Q: The target is the addiction module toxin RelE, from Pseudomonadota.

Target sequence: MPEKKPLEWSPRAQRNIESIRDYIAVDNPVAAQSVLGEIRRVAESLRNFPMMGHAGERVGTRELVLSKYPYTLIYRLTPKKIGIVAVTHQSRKYLS

Starting binder: MSKKKREILRLVSFIKNQIEDGVDFINPKILERYKKKNPKLMKDTRKLLKEAKKGDISEKLLKKLKKVKKRLVKFFEPVYKENDANE

This is the structural model for those sequences.
């Protein structure tokens, strides 16, 4: 197996997942854990399949849309690493 | 929401995300060198975002947002290329 690139989370991406957890956990702590688990699982799969996402609208990024939940992982793929720069909810993309 | 307002919001979101998130995992010395080559871009960008925050829905604002988006794309492409080459 070729060596996998390390997966890193930016401070913003860490705040994004914490906000998602906190928002959901108010009403459903079990669902919050399921959503976070899926986000982490999908992000980890990028180490095996770094080109799985599509070229992002943001220059220099790629986007991977989660199938189970309406979230998108926005990441940079560099020669040495995979950097998660943000996790966004589809509905918050268009609201001010 | 009108089509124009929706397009303005999309462009504002792109621009904000590019200057905030698009700098993650970039060597700051490389980024700063490129900013020095185009010192107005970040200033123009932040001024335009302030203008957009006032809620103006004009063709003039829309044109400015489209121009800044193009300038940012052109600015960041070589930044990422150099950063990755030196990683």
């Amino acid at each position: 197996m070729p060596e996998k690139k390390p997966l890193e989370w930016s401070p913003r991406a860490q705040r994004n997942i914490e906000s998602i957890r906190d928002y959901i956990a108010v009403d459903n702590p079990v669902a919050a854990q399921s959503v976070l688990g899926e986000i982490r699982r999908v992000a980890e799969s990028l180490r095996n399949f770094p080109m799985m996402g599509h070229a992002g609208e943001r220059v220099g990024t790629r986007e991977l849309v989660l199938s189970k939940y309406p979230y998108t992982l926005i990441y940079r793929l560099t020669p040495k690493k995979i950097g998660i720069v943000a996790v966004t909810h589809q509905s918050r993309k268009y609201l001010s | 929401m009108s089509k124009k307002k929706r397009e303005i919001l999309r462009l504002v979101s792109f621009i904000k995300n590019q200057i905030e998130d698009g700098v993650d995992f970039i060597n700051p010395k490389i980024l700063e060198r490129y900013k020095k080559k185009n010192p107005k871009l970040m200033k123009d960008t932040r001024k335009l975002l302030k203008e957009a925050k006032k809620g103006d829905i004009s063709e003039k604002l829309l044109k400015k947002l489209k121009k800044v988006k193009k300038r940012l794309v052109k600015f960041f492409e070589p930044v990422y290329k150099e950063n990755d080459a030196n990683e």

All structures and binding effects here are model predictions, so experiments might show something different.

The first round edits the binder with L9V and F25E. What happens?

A: Predicted binding is much weaker, and the binder has no reliable placement on the target. L9, in helix 1, only grazes target Y94, whereas the loop residue F25 lies against target E8, S10, K81, G83 and V85. Swapping that ring for a charge is the likelier cause, though the edits are not separated. The starting binder remains the template, the best design so far and the base for new edits.

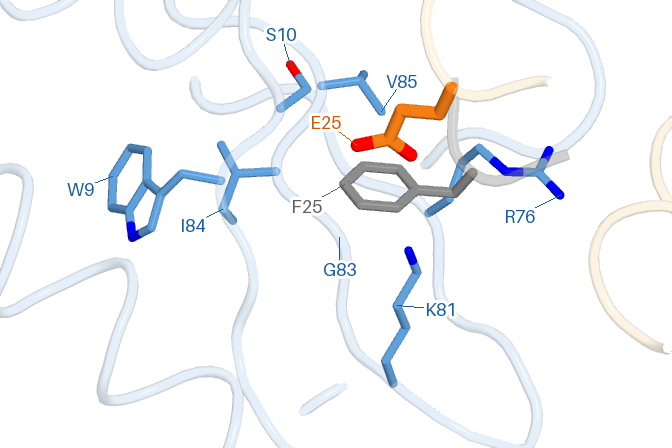
F25E is shown with the old side chain in gray, the new one in orange and target residues, including S10, K81 and V85, in blue. Only one of the repeated predictions is pictured each time, with dashes for its possible hydrogen bonds; the description keeps to bonds found in a majority of the models.

Q: What about R10K with R46K?

A: This pair comes out ahead in the prediction and enters the template. R10, in helix 1, brushes target Y94, while K10 has no stable contact, and neither residue at position 46 in helix 3 has one. Elsewhere, binder F25 gains target I84 and binder V73 loses target V59. Both edits keep their charge, and their own contacts do not explain the gain.

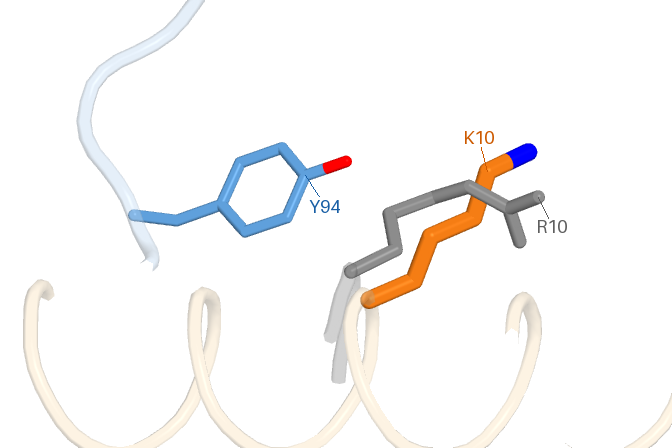
R10K is shown beside target Y94.

Q: How do I19V and Y80E fare?

A: The predicted effect is strongly negative, with no dependable bound arrangement, so the template stays. I19, in helix 1, has no lasting target contact. Y80, in helix 4, rests on target V59, G60 and R76 and hydrogen bonds to the V59 backbone. Glutamate probably cannot replace that broad ring, although I19V may contribute.

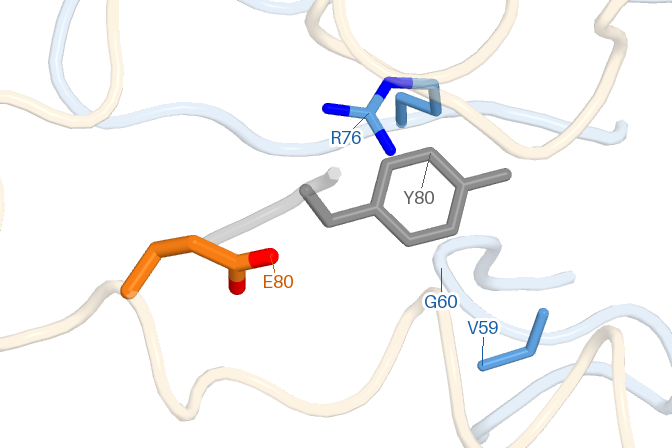
Y80E is overlaid on the earlier design's pose, with target V59, G60 and R76.

Q: The next round pairs F14Y with K35I. What is the result?

A: Predicted binding is stronger, and both edits carry forward. In helix 1, Y14 keeps the ring's contacts with target E57 and R58 and adds a hydrogen bond to the E57 backbone. Position 35, in helix 2, holds no target contact before or after. The new hydroxyl is a plausible reason, but it is not tested alone, and other contacts shift, with binder Y80 losing its hydrogen bond to target V59.

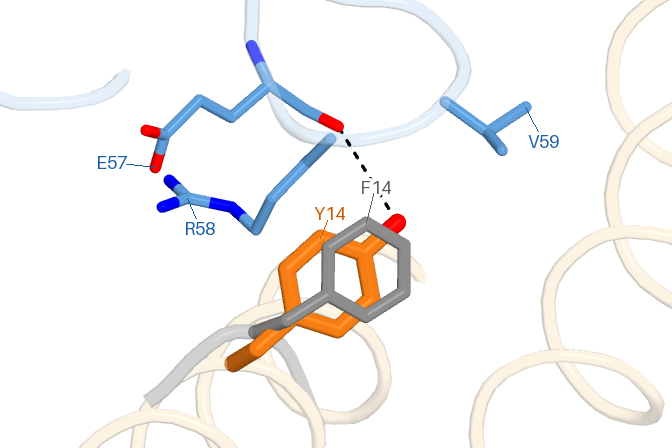
F14Y is shown with target E57, R58 and V59.

Q: And S13D with F25L?

A: The variant comes out behind in the prediction and is dropped. In helix 1, D13 loses the serine's faint contact with target Y94. L25 keeps target R76 and V85 but loses S10. Leucine is still hydrophobic, yet it may cover this surface less fully than a flat ring does. Either edit could be responsible.

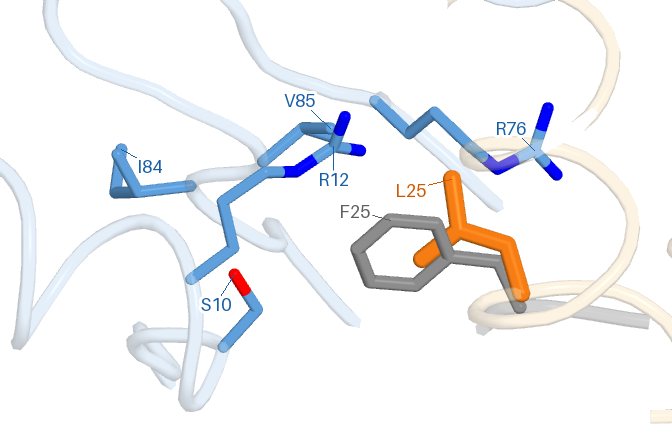
F25L is shown near target S10, R76 and V85.

Q: What does N17D do alone?

A: Its predicted effect is positive, so D17 joins the template. This helix 1 residue still lies against target R58 and now forms a salt bridge with it. Aspartate is nearly the same shape as asparagine, which suggests that the gain comes from placing a negative charge beside the arginine.

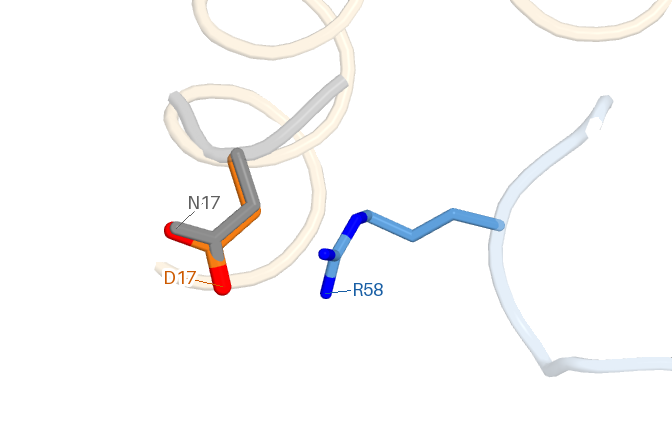
N17D is shown beside target R58.

Q: What follows from D24T and K36E?

A: Predicted binding is far weaker, with no clear docking position, and neither edit is kept. In the template, loop residue D24 forms a salt bridge with target R12, which neutral threonine cannot make. K36, in helix 2, has no regular target partner, but reversing its charge could affect the binder itself.

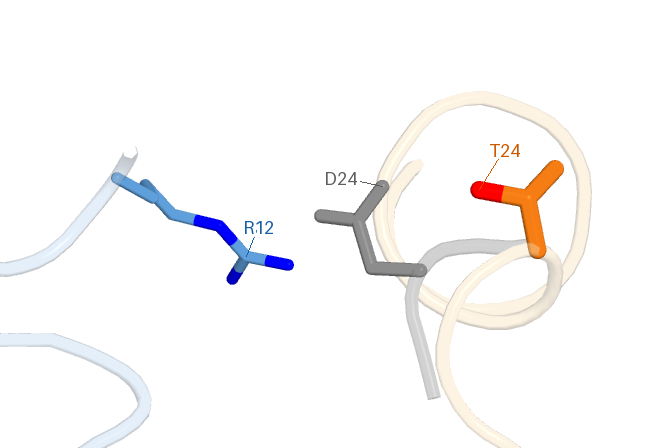
D24T is overlaid on the earlier design's pose, with target R12.

Q: How does Q18V compare with the template?

A: It comes out far behind in the prediction, so Q18 stays. Both side chains contact target R58 and V59 from helix 1, but only glutamine hydrogen bonds to the V59 backbone. Binder E77 also loses target V59. Valine lacks a polar tip and is less suited to helices, and either property may matter.

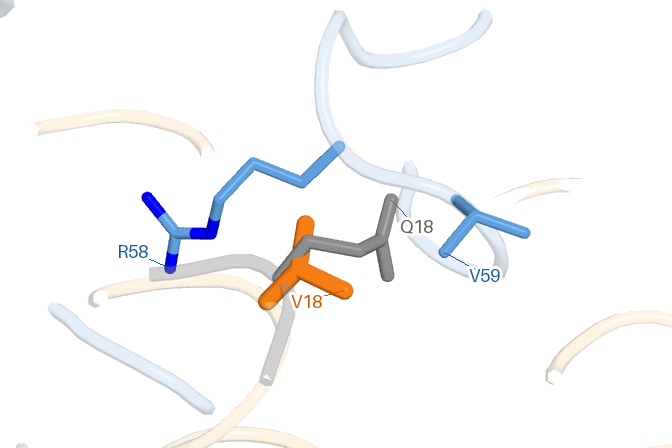
Q18V is shown with target R58 and V59.

Q: What happens with F76N and E87T?

A: The predicted effect is large and negative, leaving the binder's placement uncertain and the template unchanged. F76, in helix 4, offers a hydrophobic surface to target V59. E87, at the binder's tail, contacts and hydrogen bonds with target T78 and K80. The shorter replacements may weaken both patches, and their shares cannot be told apart.

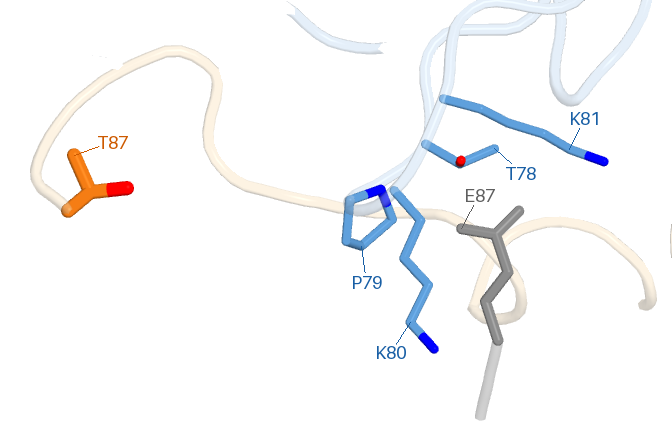
E87T is overlaid on the earlier design's pose, with target T78, P79, K80 and K81.

Q: This round combines D17E and F25L. How does it go?

A: Predicted binding is much weaker, and the pair is discarded. E17 retains the salt bridge to target R58, L25 again loses target S10, and binder Y80 loses target G60. Both variants carrying L25 fall behind, which casts suspicion on leucine, although the longer acid at position 17 may add strain.

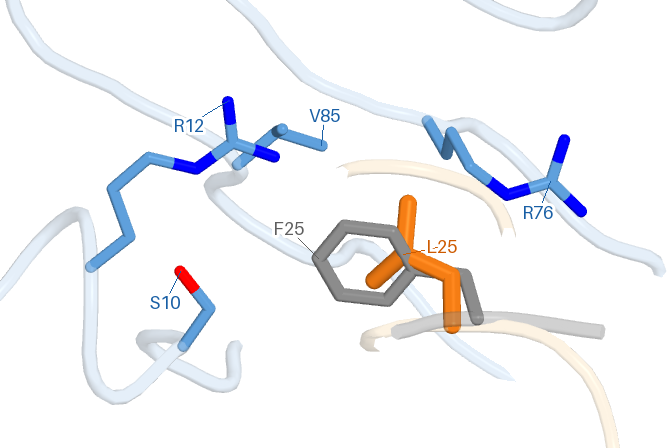
F25L is shown with target S10, R12, R76 and V85.

Q: What about Y80L with D84L?

A: These helix 4 edits come out well behind in the prediction and are not kept. L80 holds target V59 but loses G60 and R76. L84 still touches target T78 but gives up the salt bridge to R76. That arginine thus loses both an aromatic neighbor and a countercharge, a likely cost of making this patch purely aliphatic.

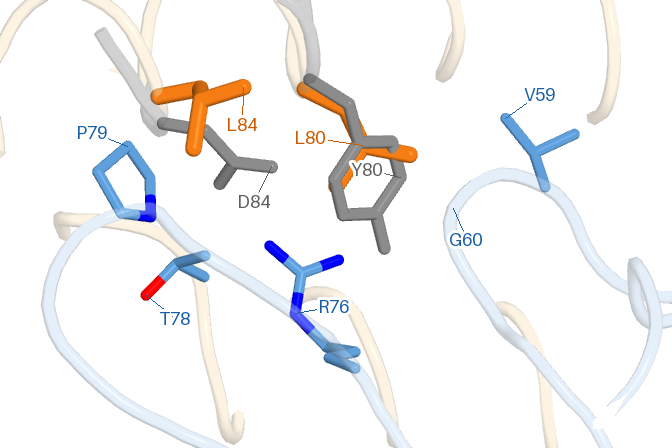
Y80L and D84L are shown with target V59, G60, R76, T78 and P79.

Q: And R6Q with S13G?

A: Predicted binding is about the same, so the template stands. In helix 1, Q6 loses a slight contact with target L95, and G13 gains an equally slight one with target S96. Binder D17 moves its salt bridge from target R58 to R12, and binder Y14 moves its hydrogen bond from the backbone of target E57 to that of V59. These exchanges may roughly cancel.

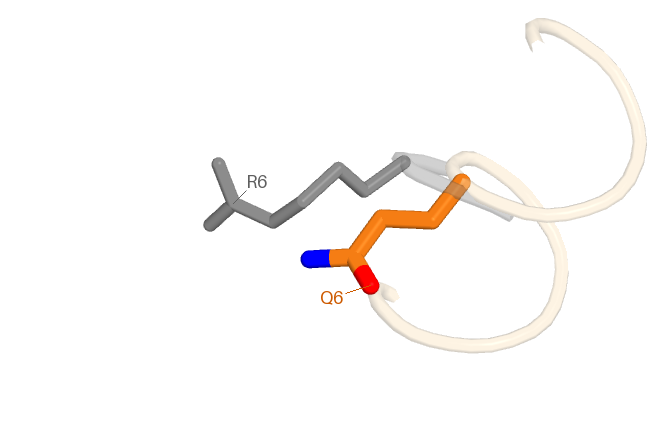
R6Q is shown with no target residue close enough to draw.

Q: How do S13I and K16E fare?

A: The predicted effect is positive, and both helix 1 edits enter the template. I13 settles against target L95, where serine has no stable contact. Position 16 has no steady partner either way. Binder D17 trades its salt bridge with target R58 for bridges with R12 and R92, and binder Q18 now hydrogen bonds to target R58 instead of V59. Hydrophobic contact and extra negative charge facing a basic target could each help.

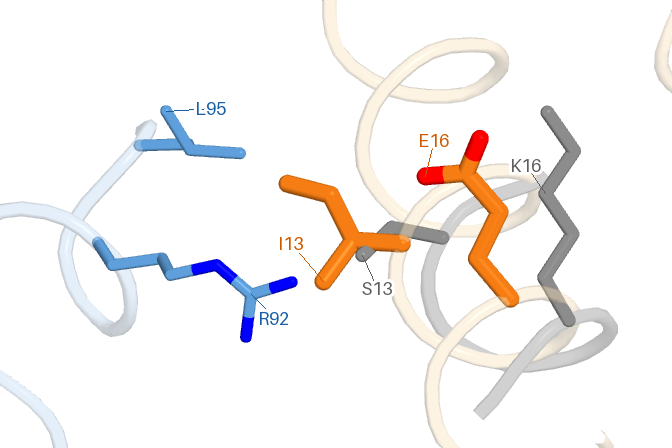
S13I and K16E are shown with target R92 and L95.

Q: What does D21E do?

A: It makes predicted binding much weaker, so D21 stays. Either acid bridges from helix 1 to target R12 and R58 and touches V85, though glutamate leans on R58 instead of R12. Binder D17 and Q18 lose hydrogen bonds to target R58, even as D17 regains a salt bridge there. The extra methylene seems to disturb a closely fitted network.

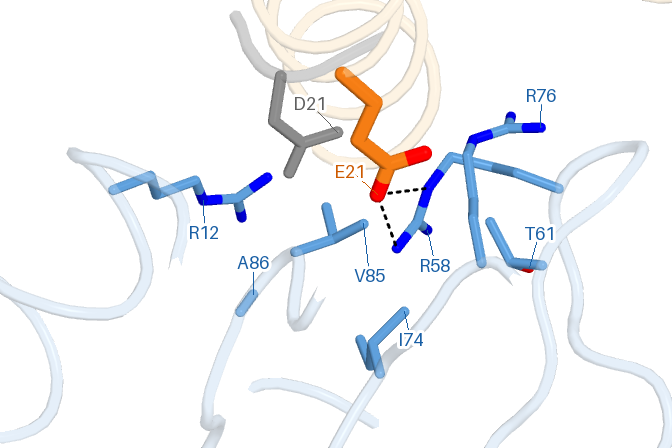
D21E is shown among target residues including R12, R58 and V85.

Q: What is the result of D24E with F76M?

A: The pair comes out behind in the prediction and is set aside. Position 24 still contacts target S10, and position 76 still only skims target V59, so the direct contacts explain little. Indirect changes may matter, since binder Q18 loses its hydrogen bond to target R58, and binder V73 replaces E77 against target V59.

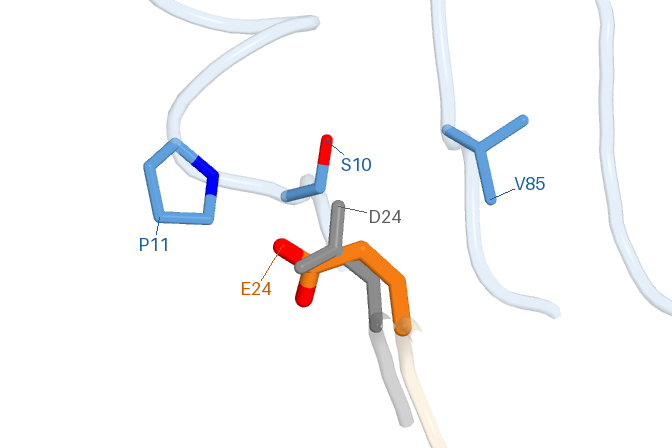
D24E is shown with target S10, P11 and V85.

Q: And F25R by itself?

A: The predicted effect is strongly negative, with no trustworthy bound structure, and the template keeps F25. Its ring spans target E8, S10, K81, G83, I84 and V85, mostly strand residues. A flexible, charged arginine probably fits that surface poorly. Because this edit stands alone, it ties the loss directly to position 25.

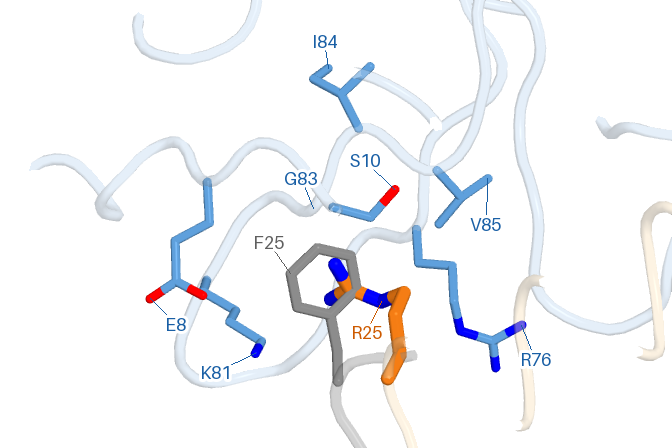
F25R is shown among target residues including E8, S10, I84 and V85.

Q: How does the round with D17E and Q18I turn out?

A: Predicted binding is far weaker, no convincing placement emerges, and neither edit is kept. In the template, D17 bridges to target R12 and R92, and both Q18 and the D17 backbone hydrogen bond to target R58. Isoleucine cannot make glutamine's side-chain bond, and a longer acid may misalign the bridges.

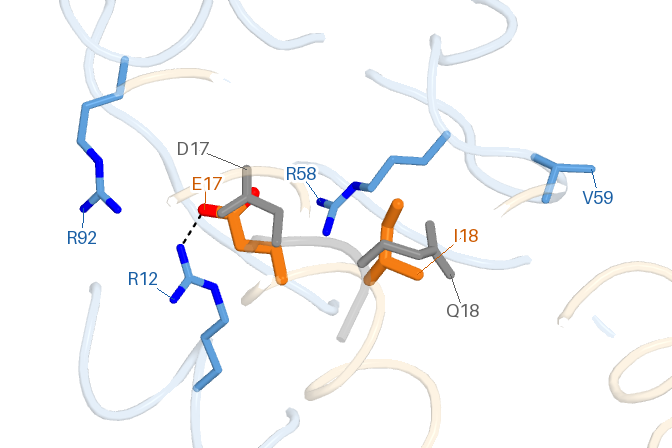
D17E and Q18I are shown with target R12, R58, V59 and R92.

Q: What about D17H with D24G?

A: This variant comes out far behind in the prediction, without a well-defined binding position, and is dropped. Histidine removes the negative charge paired with target R12 and R92. Glycine removes a side chain next to target S10 and may loosen the binder's loop. Either or both could account for the loss.

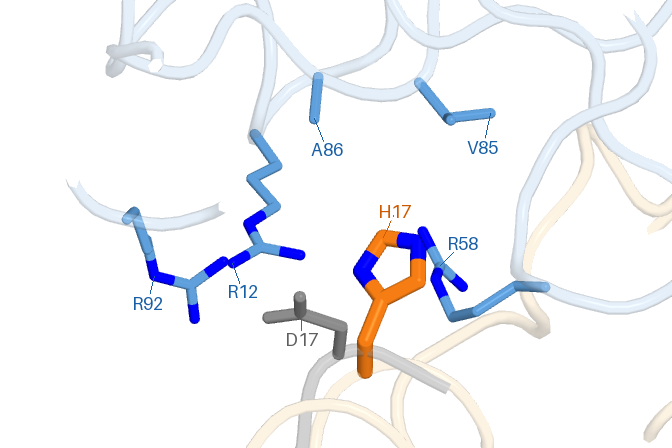
D17H is overlaid on the earlier design's pose, near target R12, R58 and R92.

Q: What does E87K do?

A: Predicted binding is weaker, so E87 stays. The glutamate lies against target T78 and K80, hydrogen bonding to T78 and the K80 backbone. Lysine merely grazes target P79 and K80. The lost bonds, perhaps with repulsion from the target's lysines, are the probable cause.

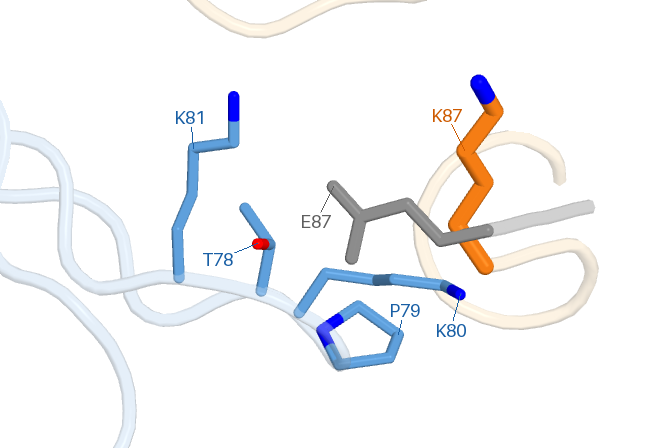
E87K is shown with target T78, P79, K80 and K81.

Q: Which design is best overall?

A: It is the template carrying R10K, S13I, F14Y, K16E, N17D, K35I and R46K. Its predicted binding is much stronger than the starting binder's, and its interface is modelled with confidence.

Final binder: MSKKKREILKLVIYIEDQIEDGVDFINPKILERYIKKNPKLMKDTKKLLKEAKKGDISEKLLKKLKKVKKRLVKFFEPVYKENDANE

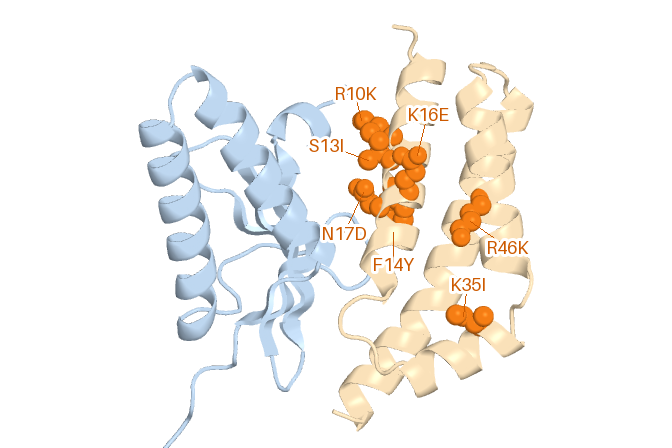
The final complex is shown with the target in pale blue, the binder in pale orange and side chains that differ from the start as orange spheres.

Q: What does this target want from a binder?

A: The predictions favor an acidic face on helix 1, with binder D17, E20 and D21 meeting the arginines at target positions 12, 15, 58 and 92. Single edits support aspartate at 17 and 21 and a hydrogen-bonding glutamine at 18. Binder Y14 beside target R58 and V59, and binder I13 on target L95, also look useful, though each arrives with a second edit.

Beyond that helix, they favor an aromatic F25 on the target's strands, binder Y80 and D84 as a ring and an acid around target R76, and binder E87 bonding to target T78 and K80. D24 and F76 seem worth keeping too, though the evidence for them, as for Y80 and D84, comes from paired edits.

The predictions argue against a charge at binder position 25, and probably leucine there, as well as branched hydrophobic residues at 18, leucines at 80 and 84 together, and lysine at 87. They also discourage lengthening the interface aspartates, most clearly D21, where keeping the charge and the salt bridges is not enough to preserve predicted binding.